# Nanobody design against a PTS EIIB type-3 domain

The target is a PTS EIIB type-3 domain-containing protein from Bacillota.

Target sequence: MKEVLLLCNAGMSSSMIAKKITELLQKKGEDINVTSTTAMANESLFDEKHYDLLLISPQVRMLFNDIKKIADQNNSNIAQVTFDAYAPTPIALEKLSKIILENI

Starting nanobody, numbered sequentially: QVQLQESGGGSVQAGGSLRLSCVASGSISSSDTMDWYRQAPGKQRELVAGIDGDGNTGYGDFVKGRFTISRDNAKNTVYLQMDSLKPEDTAVYYCAASPGPSLRDVIFYWGHGTQVTVSS

The two are predicted to dock like this:
């Protein structure tokens, strides 16, 4: 199972997006789990486990380059979530699934 | 290199409106994402609004429909229309620009900021 971490600025919508995108990926037959946490630009992102892909939410785009350095050091991929992919709606979740599948 | 110059800040009473402008110059493209961030004293900088090259927009949760971002590509300018202003909107507002939908390399250019002060 591949692990994806969605980095956000702490909010209820990020947990909902992580849950819904995990469900969508499972319906597509993909063995991918998406969880969310508050964005931080340090090694603690990997304290619990390895992540195959880090997703940067639009709200924390300013942290991308700092987090990329950490991802590179931990052999993790990274991708920026676009504005149109960051909502719990079916259209946005389909776009988010494409971002995940193209970058994992 | 990209240079960003904000304007339109100032003082307003609660309930009032302001329109911020940010003019970009240098190596800027209509496909680049343009954002507004804000920072109040002692707080972290936070996203207010963003607009990408396809016209998709995003807003911080605190905006709740009060602000509208737009852009004029012919003038390389992004705007933030701020309505129903509240004292808690008092902050320095920064324009930012970043490359288009690059999913693996995001570079930020920052303006110098413009002060918005909302008095009760």

All structures and outcomes described here come from model predictions rather than experiments.

## 1. Phe108Ile

Phe108Ile, in the binder's CDR3, gives a large predicted gain and becomes the baseline. Like the phenylalanine, isoleucine rests against the target's helical Arg61 and Met62. Binder Val106 now reaches Arg61 too, while binder Ser98 loses its hydrogen bond to it. The smaller, branched side chain may keep the hydrophobic contact while letting the loop settle closer.

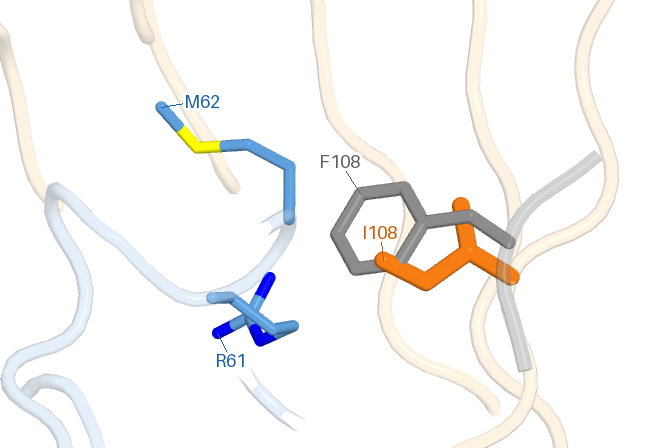
Phe108Ile beside target Arg61 and Met62, with the old side chain gray, the new one orange and target residues blue. These views use one predicted model apiece and draw its polar contacts as dashes; the text follows the consensus of the predictions, so the two can differ.

## 2. Gly50Phe and Leu103Glu

With Gly50Phe in CDR2 and Leu103Glu in CDR3, the design ranks far worse. Gly50 only grazes target Phe83, whereas Leu103 forms a backbone-to-backbone hydrogen bond with the target's strand residue Gln80 and packs against its Ile99. The variant has no reliable pose. Added bulk at 50 or charge against Ile99 could each be responsible.

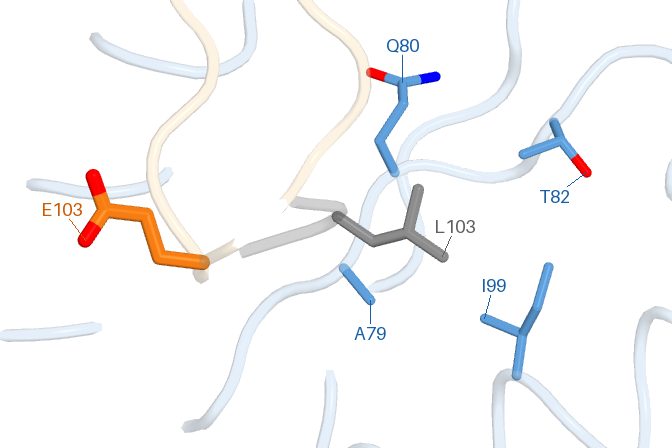
Leu103Glu overlaid on the earlier pose, near target Gln80 and Ile99.

## 3. Gly58Gln and Leu103Glu

Pairing Gly58Gln in CDR2 with Leu103Glu brings a large predicted loss. Gly58 lies at the fringe of target Phe83, and again the model cannot place the variant with confidence. Suspicion falls on the shared glutamate, a poor chemical match for target Ile99, although both rounds also replace a glycine.

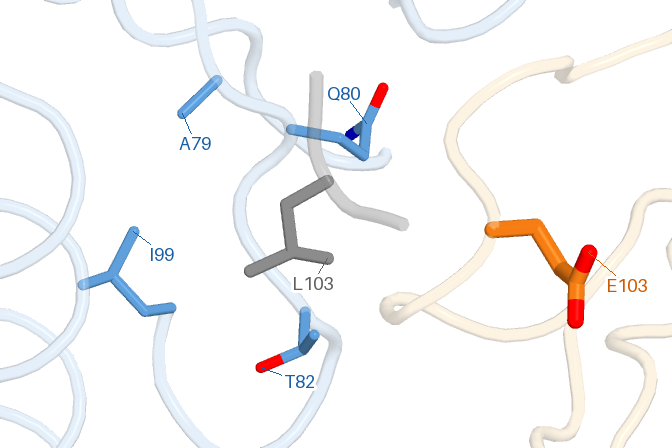
Leu103Glu on the earlier design's pose, with target Ala79, Gln80, Thr82 and Ile99.

## 4. Ile51Arg and Ile108Asn

Ile51Arg in CDR2 with Ile108Asn underperforms badly in silico. Position 51 stays marginal to target Phe83, but Asn108 keeps neither of isoleucine's contacts with target Arg61 and Met62. Binder Val106 also leaves Arg61, and binder Arg104 loses its packing and a hydrogen bond with target Asn103. A polar amide probably suits this packing site poorly, though Arg51 may contribute.

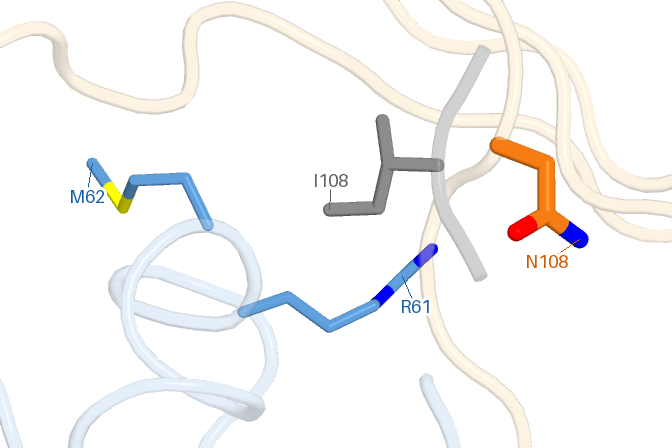
Ile108Asn next to target Arg61 and Met62.

## 5. Leu103Ala

On its own, Leu103Ala ranks far worse. Both the packing on target Ile99 and the backbone bond to target Gln80 disappear, and binder Arg104 and Val106 shed contacts as well. Alanine has the same backbone groups as leucine, so the longer hydrophobic side chain appears to hold the loop where that bond can form.

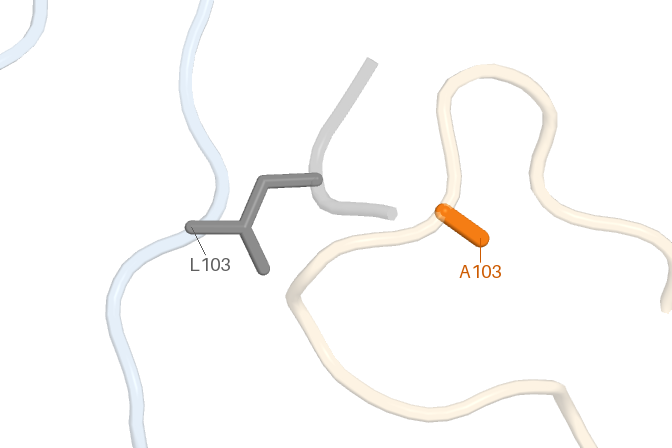
Leu103Ala with the old binder overlaid on the new pose, and no target residue near enough to draw.

## 6. Arg104Tyr

The CDR3 mutation Arg104Tyr produces a large predicted loss. Arginine packs against target Asn103 and makes hydrogen bonds to it, including to its backbone. Tyrosine merely brushes target Phe64, Lys68 and Ile78, and binder Leu103 loses its hold on target Gln80 and Ile99. A rigid ring seems unable to replace a long, flexible hydrogen-bond donor, and the two neighboring binder residues apparently support each other.

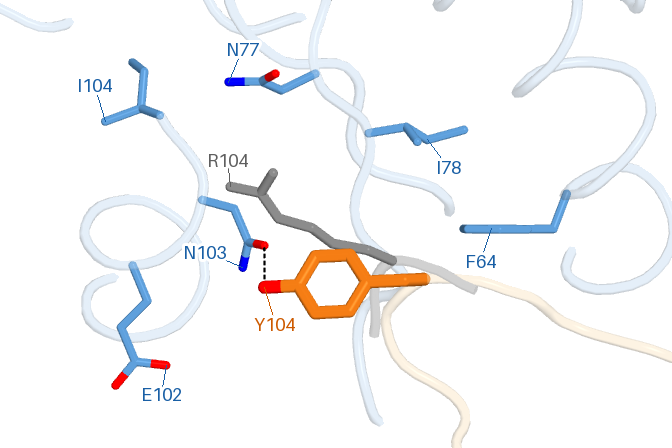
Arg104Tyr among target residues including Phe64, Ile78 and Asn103.

## 7. Thr33Leu and Asp105Glu

Thr33Leu in CDR1 and Asp105Glu in CDR3 together outperform the baseline in silico, and both carry forward. Threonine has only glancing contact with target Arg61 and Phe83, while leucine packs against both, and binder Ser98 regains its hydrogen bond to Arg61. Position 105 remains peripheral, near target Phe64. Leucine's greater nonpolar reach is the likelier explanation, but neither mutation is tested alone.

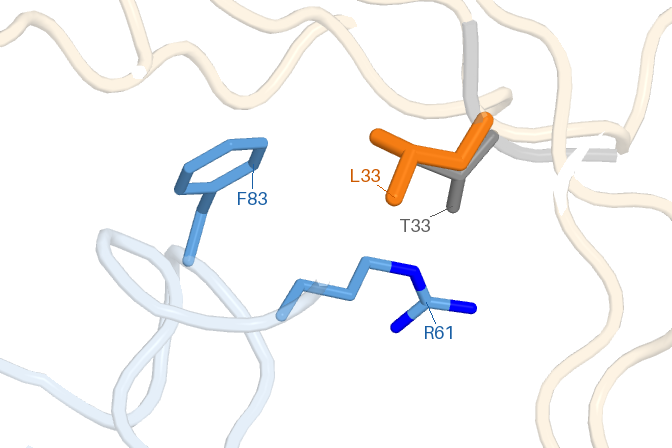
Thr33Leu with target Arg61 and Phe83.

## 8. Ile51Ala and Thr57Arg

A large predicted loss follows from the CDR2 pair Ile51Ala and Thr57Arg. Both positions only skim target Phe83, before and after. The losses are in CDR3, where Arg104 loosens from target Asn103 and Val106 leaves target Gln80. Local contacts do not explain this, though Ile51 may help support the nanobody's own fold.

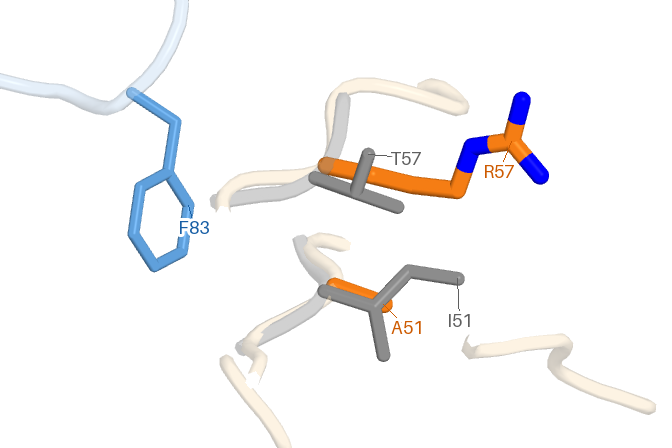
Ile51Ala and Thr57Arg near target Phe83.

## 9. Ser31Asp and Leu103Ala

The variant with Ser31Asp in CDR1 and Leu103Ala ranks far below the baseline. Position 31 has no consistent target contact as either residue. Ala103 again gives up target Gln80 and Ile99, and binder Arg104 loses its hydrogen bonds and packing with target Asn103. Given round 5, the alanine could be enough to explain the result.

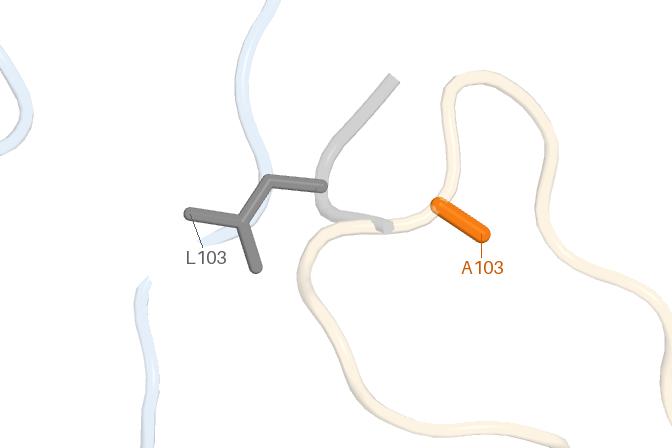
Leu103Ala, with the old binder placed on the new pose and no target residue within drawing range.

## 10. Leu103Ala and Ile107Asp

Combining Leu103Ala with Ile107Asp in CDR3 underperforms by a wide margin in silico. Ile107 has no stable target contact, and aspartate just grazes target Asn65. Binder Pro101 picks up packing on target Thr82, but this evidently cannot offset losing the contacts of position 103 and those between binder Arg104 and target Asn103.

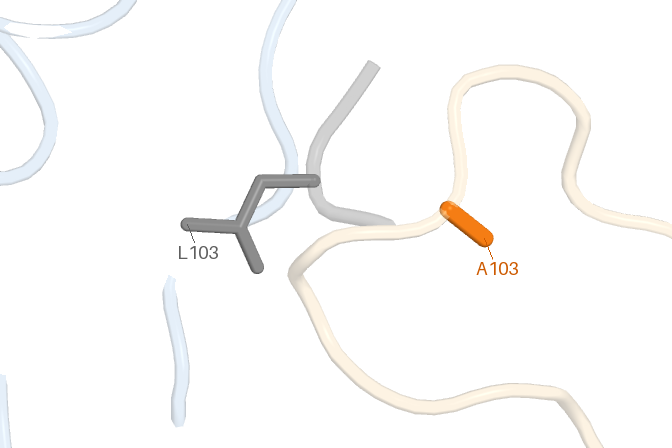
Leu103Ala after superposing the old binder on the new pose, with no target residue close enough to show.

## 11. Ile108Glu

Ile108Glu alone is a large predicted loss. Isoleucine packs against target Arg61 and Met62, whereas the glutamate variant yields no trustworthy pose. Although an acid might seem a natural partner for arginine, this position appears to need nonpolar contact with methionine and the arginine's hydrocarbon stem, consistent with the asparagine in round 4.

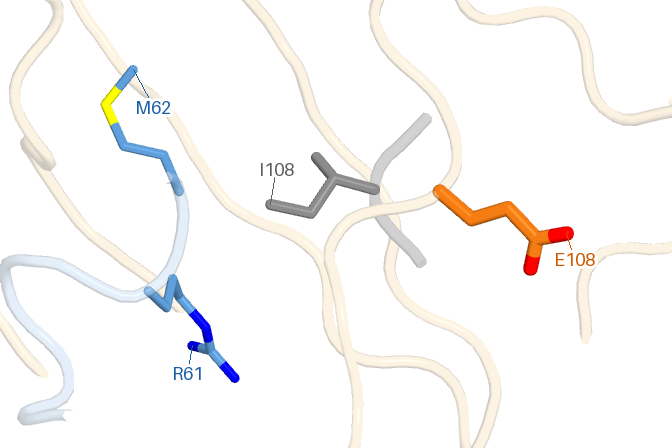
Ile108Glu alongside target Arg61 and Met62.

## 12. Met34Leu and Ile107Asp

Met34Leu in CDR1 plus Ile107Asp ranks much worse. Neither original residue touches the target steadily, and of the replacements only Asp107 comes near it, at Asn65. Binder Arg104 nevertheless loses its packing on target Asn103 and its bond to that residue's backbone. The cause is unclear and may lie in the binder's internal packing or loop shape.

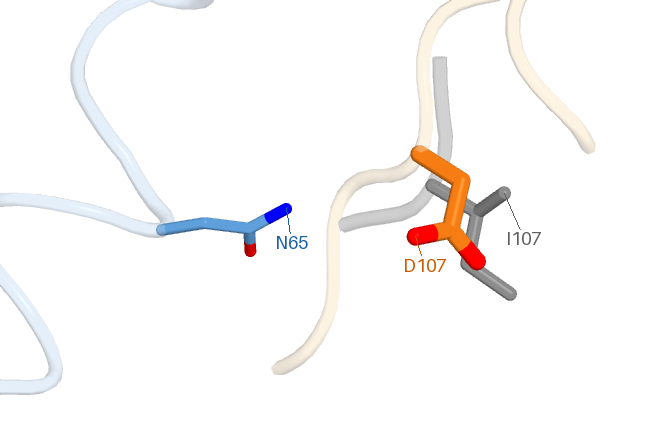
Ile107Asp near target Asn65.

## 13. Tyr59His and Ser98Asp

Tyr59His in CDR2 with Ser98Asp in CDR3 gives a predicted gain, and the pair joins the baseline. Where tyrosine only grazes the target's loop residue Gln59, His59 bonds to it through the backbone. Asp98 turns serine's hydrogen bond with target Arg61 into a salt bridge. These polar gains apparently outweigh lost packing between binder Arg104 and target Asn103, Val106 and target Gln80, and Ile108 and target Arg61. The credit cannot be split between the mutations.

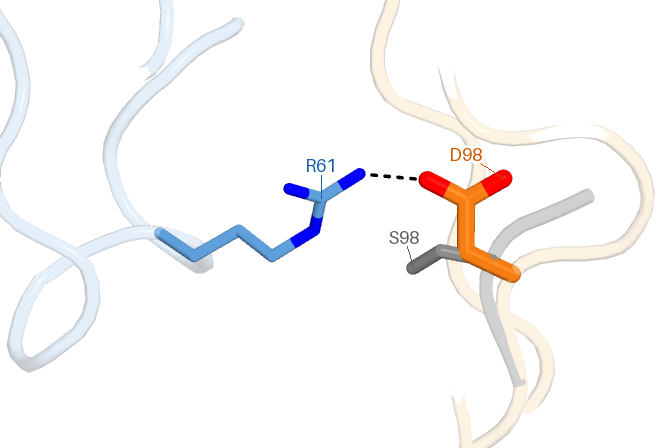
Ser98Asp beside target Arg61.

## 14. Leu33Lys and Gly50Tyr

The design carrying Leu33Lys and Gly50Tyr falls far short of the baseline in silico, with no dependable pose. Lysine replaces leucine's packing on target Arg61 and Phe83 with a positive charge that could repel the arginine. Tyrosine may crowd the space near Phe83, as phenylalanine might in round 2. Either could account for the result.

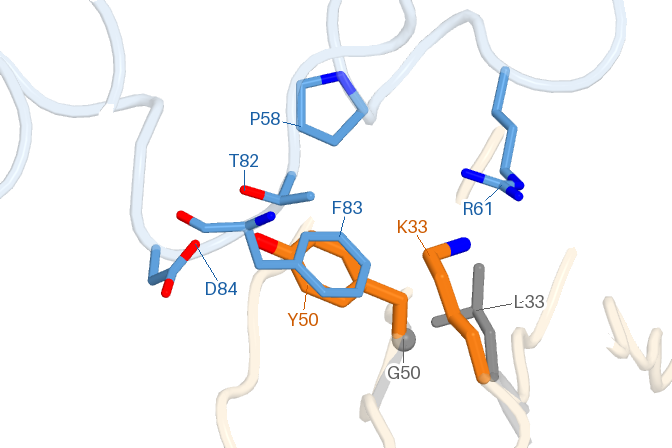
Leu33Lys and Gly50Tyr overlaid on the earlier pose, near target Pro58, Arg61 and Phe83.

## 15. Arg104Leu and Ile108Val

Arg104Leu with Ile108Val ranks far worse, and the binder's placement becomes uncertain. Leucine's side chain cannot supply arginine's hydrogen bond to target Asn103, and valine offers less reach than isoleucine toward target Met62. Round 6 makes the missing arginine a plausible cause, but valine's share is unknown.

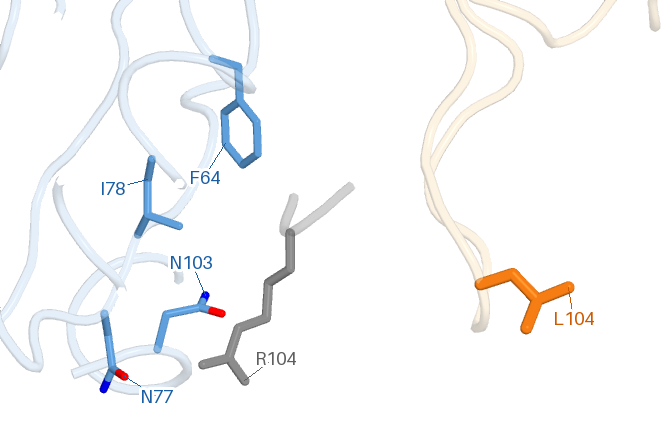
Arg104Leu on the earlier design's pose, with target Phe64, Asn77, Ile78 and Asn103.

## 16. Asp52Gln and Pro101Gly

Asp52Gln in CDR2 and Pro101Gly in CDR3 amount to a predicted loss. Aspartate hardly reaches target Phe83, while glutamine packs on it and bonds to its backbone. Binder Leu47 and Arg104 gain packing too. However, binder His59 loses its bond to target Gln59, and binder Asp54 sits close to the like-charged target Asp84. Glycine drops proline's faint contact with target Arg61 and may also make CDR3 floppier.

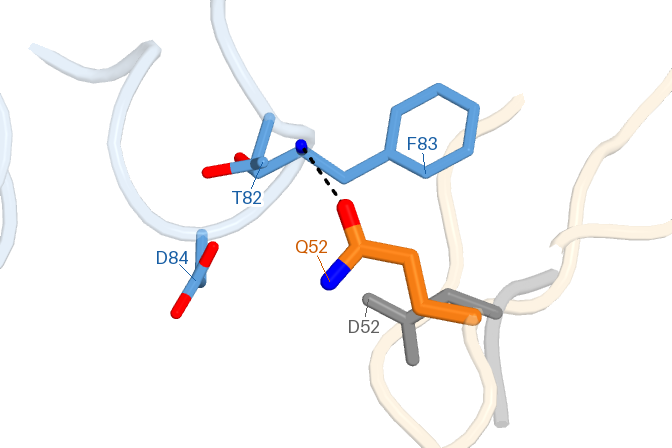
Asp52Gln with target Thr82, Phe83 and Asp84.

## 17. Asp52Tyr

Asp52Tyr underperforms in silico, leaving the baseline unchanged. Tyrosine packs on target Phe83 where aspartate scarcely does, binder Leu47 joins it, and binder Asn56 gains a hydrogen bond to target Asp84. Yet binder Leu33 loses its packing on Phe83. As in round 16, a larger residue at 52 may rearrange existing contacts at a cost exceeding what it adds.

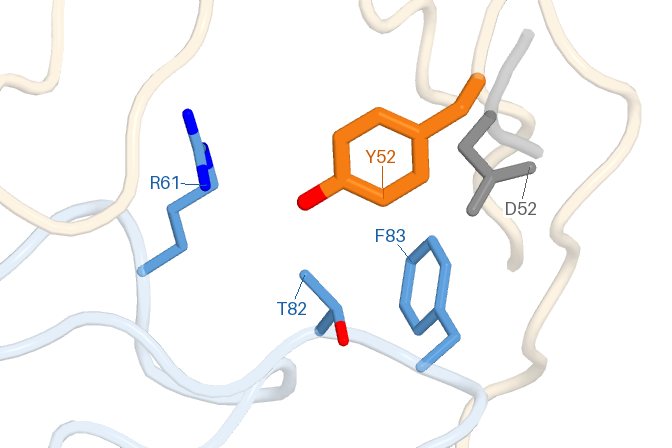
Asp52Tyr near target Arg61, Thr82 and Phe83.

## Final design

The best design is the baseline from round 13, carrying Thr33Leu, Tyr59His, Ser98Asp, Asp105Glu and Phe108Ile. It ranks far better than the starting nanobody, and its interface is predicted with confidence.

Final sequence: QVQLQESGGGSVQAGGSLRLSCVASGSISSSDLMDWYRQAPGKQRELVAGIDGDGNTGHGDFVKGRFTISRDNAKNTVYLQMDSLKPEDTAVYYCAADPGPSLREVIIYWGHGTQVTVSS

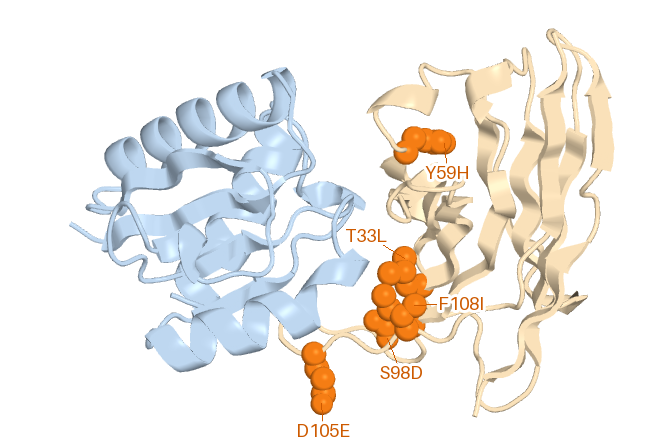
The final complex, with the target pale blue, the binder pale orange and side chains that differ from the start as orange spheres.

## What the predictions favor

At the target helix bearing Arg61 and Met62, the predictions favor nonpolar packing plus a well-placed acid. Binder Ile108 and the framework residues Tyr37 and Trp110 cover Met62. Binder Val106 packs on target Arg61 and Phe64 and bonds through its backbone to target Asn65. Binder Leu33 spans Arg61 and Phe83, and Asp98 pairs with Arg61's charge, although both arrive with companion mutations.

CDR3 also needs a sizable hydrophobic residue at 103, where leucine meets target Ile99 and backbone-bonds to target Gln80, and a long hydrogen-bond donor at 104, where arginine reaches target Asn103. Elsewhere, binder Leu47 and His59 engage target Gln59, and binder Asn56 rests on target Asp84.

The clearest things to avoid are alanine at binder position 103, tyrosine at 104, glutamate at 108 and tyrosine at 52, each unfavorable alone. Paired mutations also cast doubt on aromatic residues at 50, changes at 51, lysine at 33, glutamate at 103 and aspartate at 107. Extra contact with target Phe83 does not by itself improve predicted binding, and the best-ranked design keeps the CDR3 anchors intact.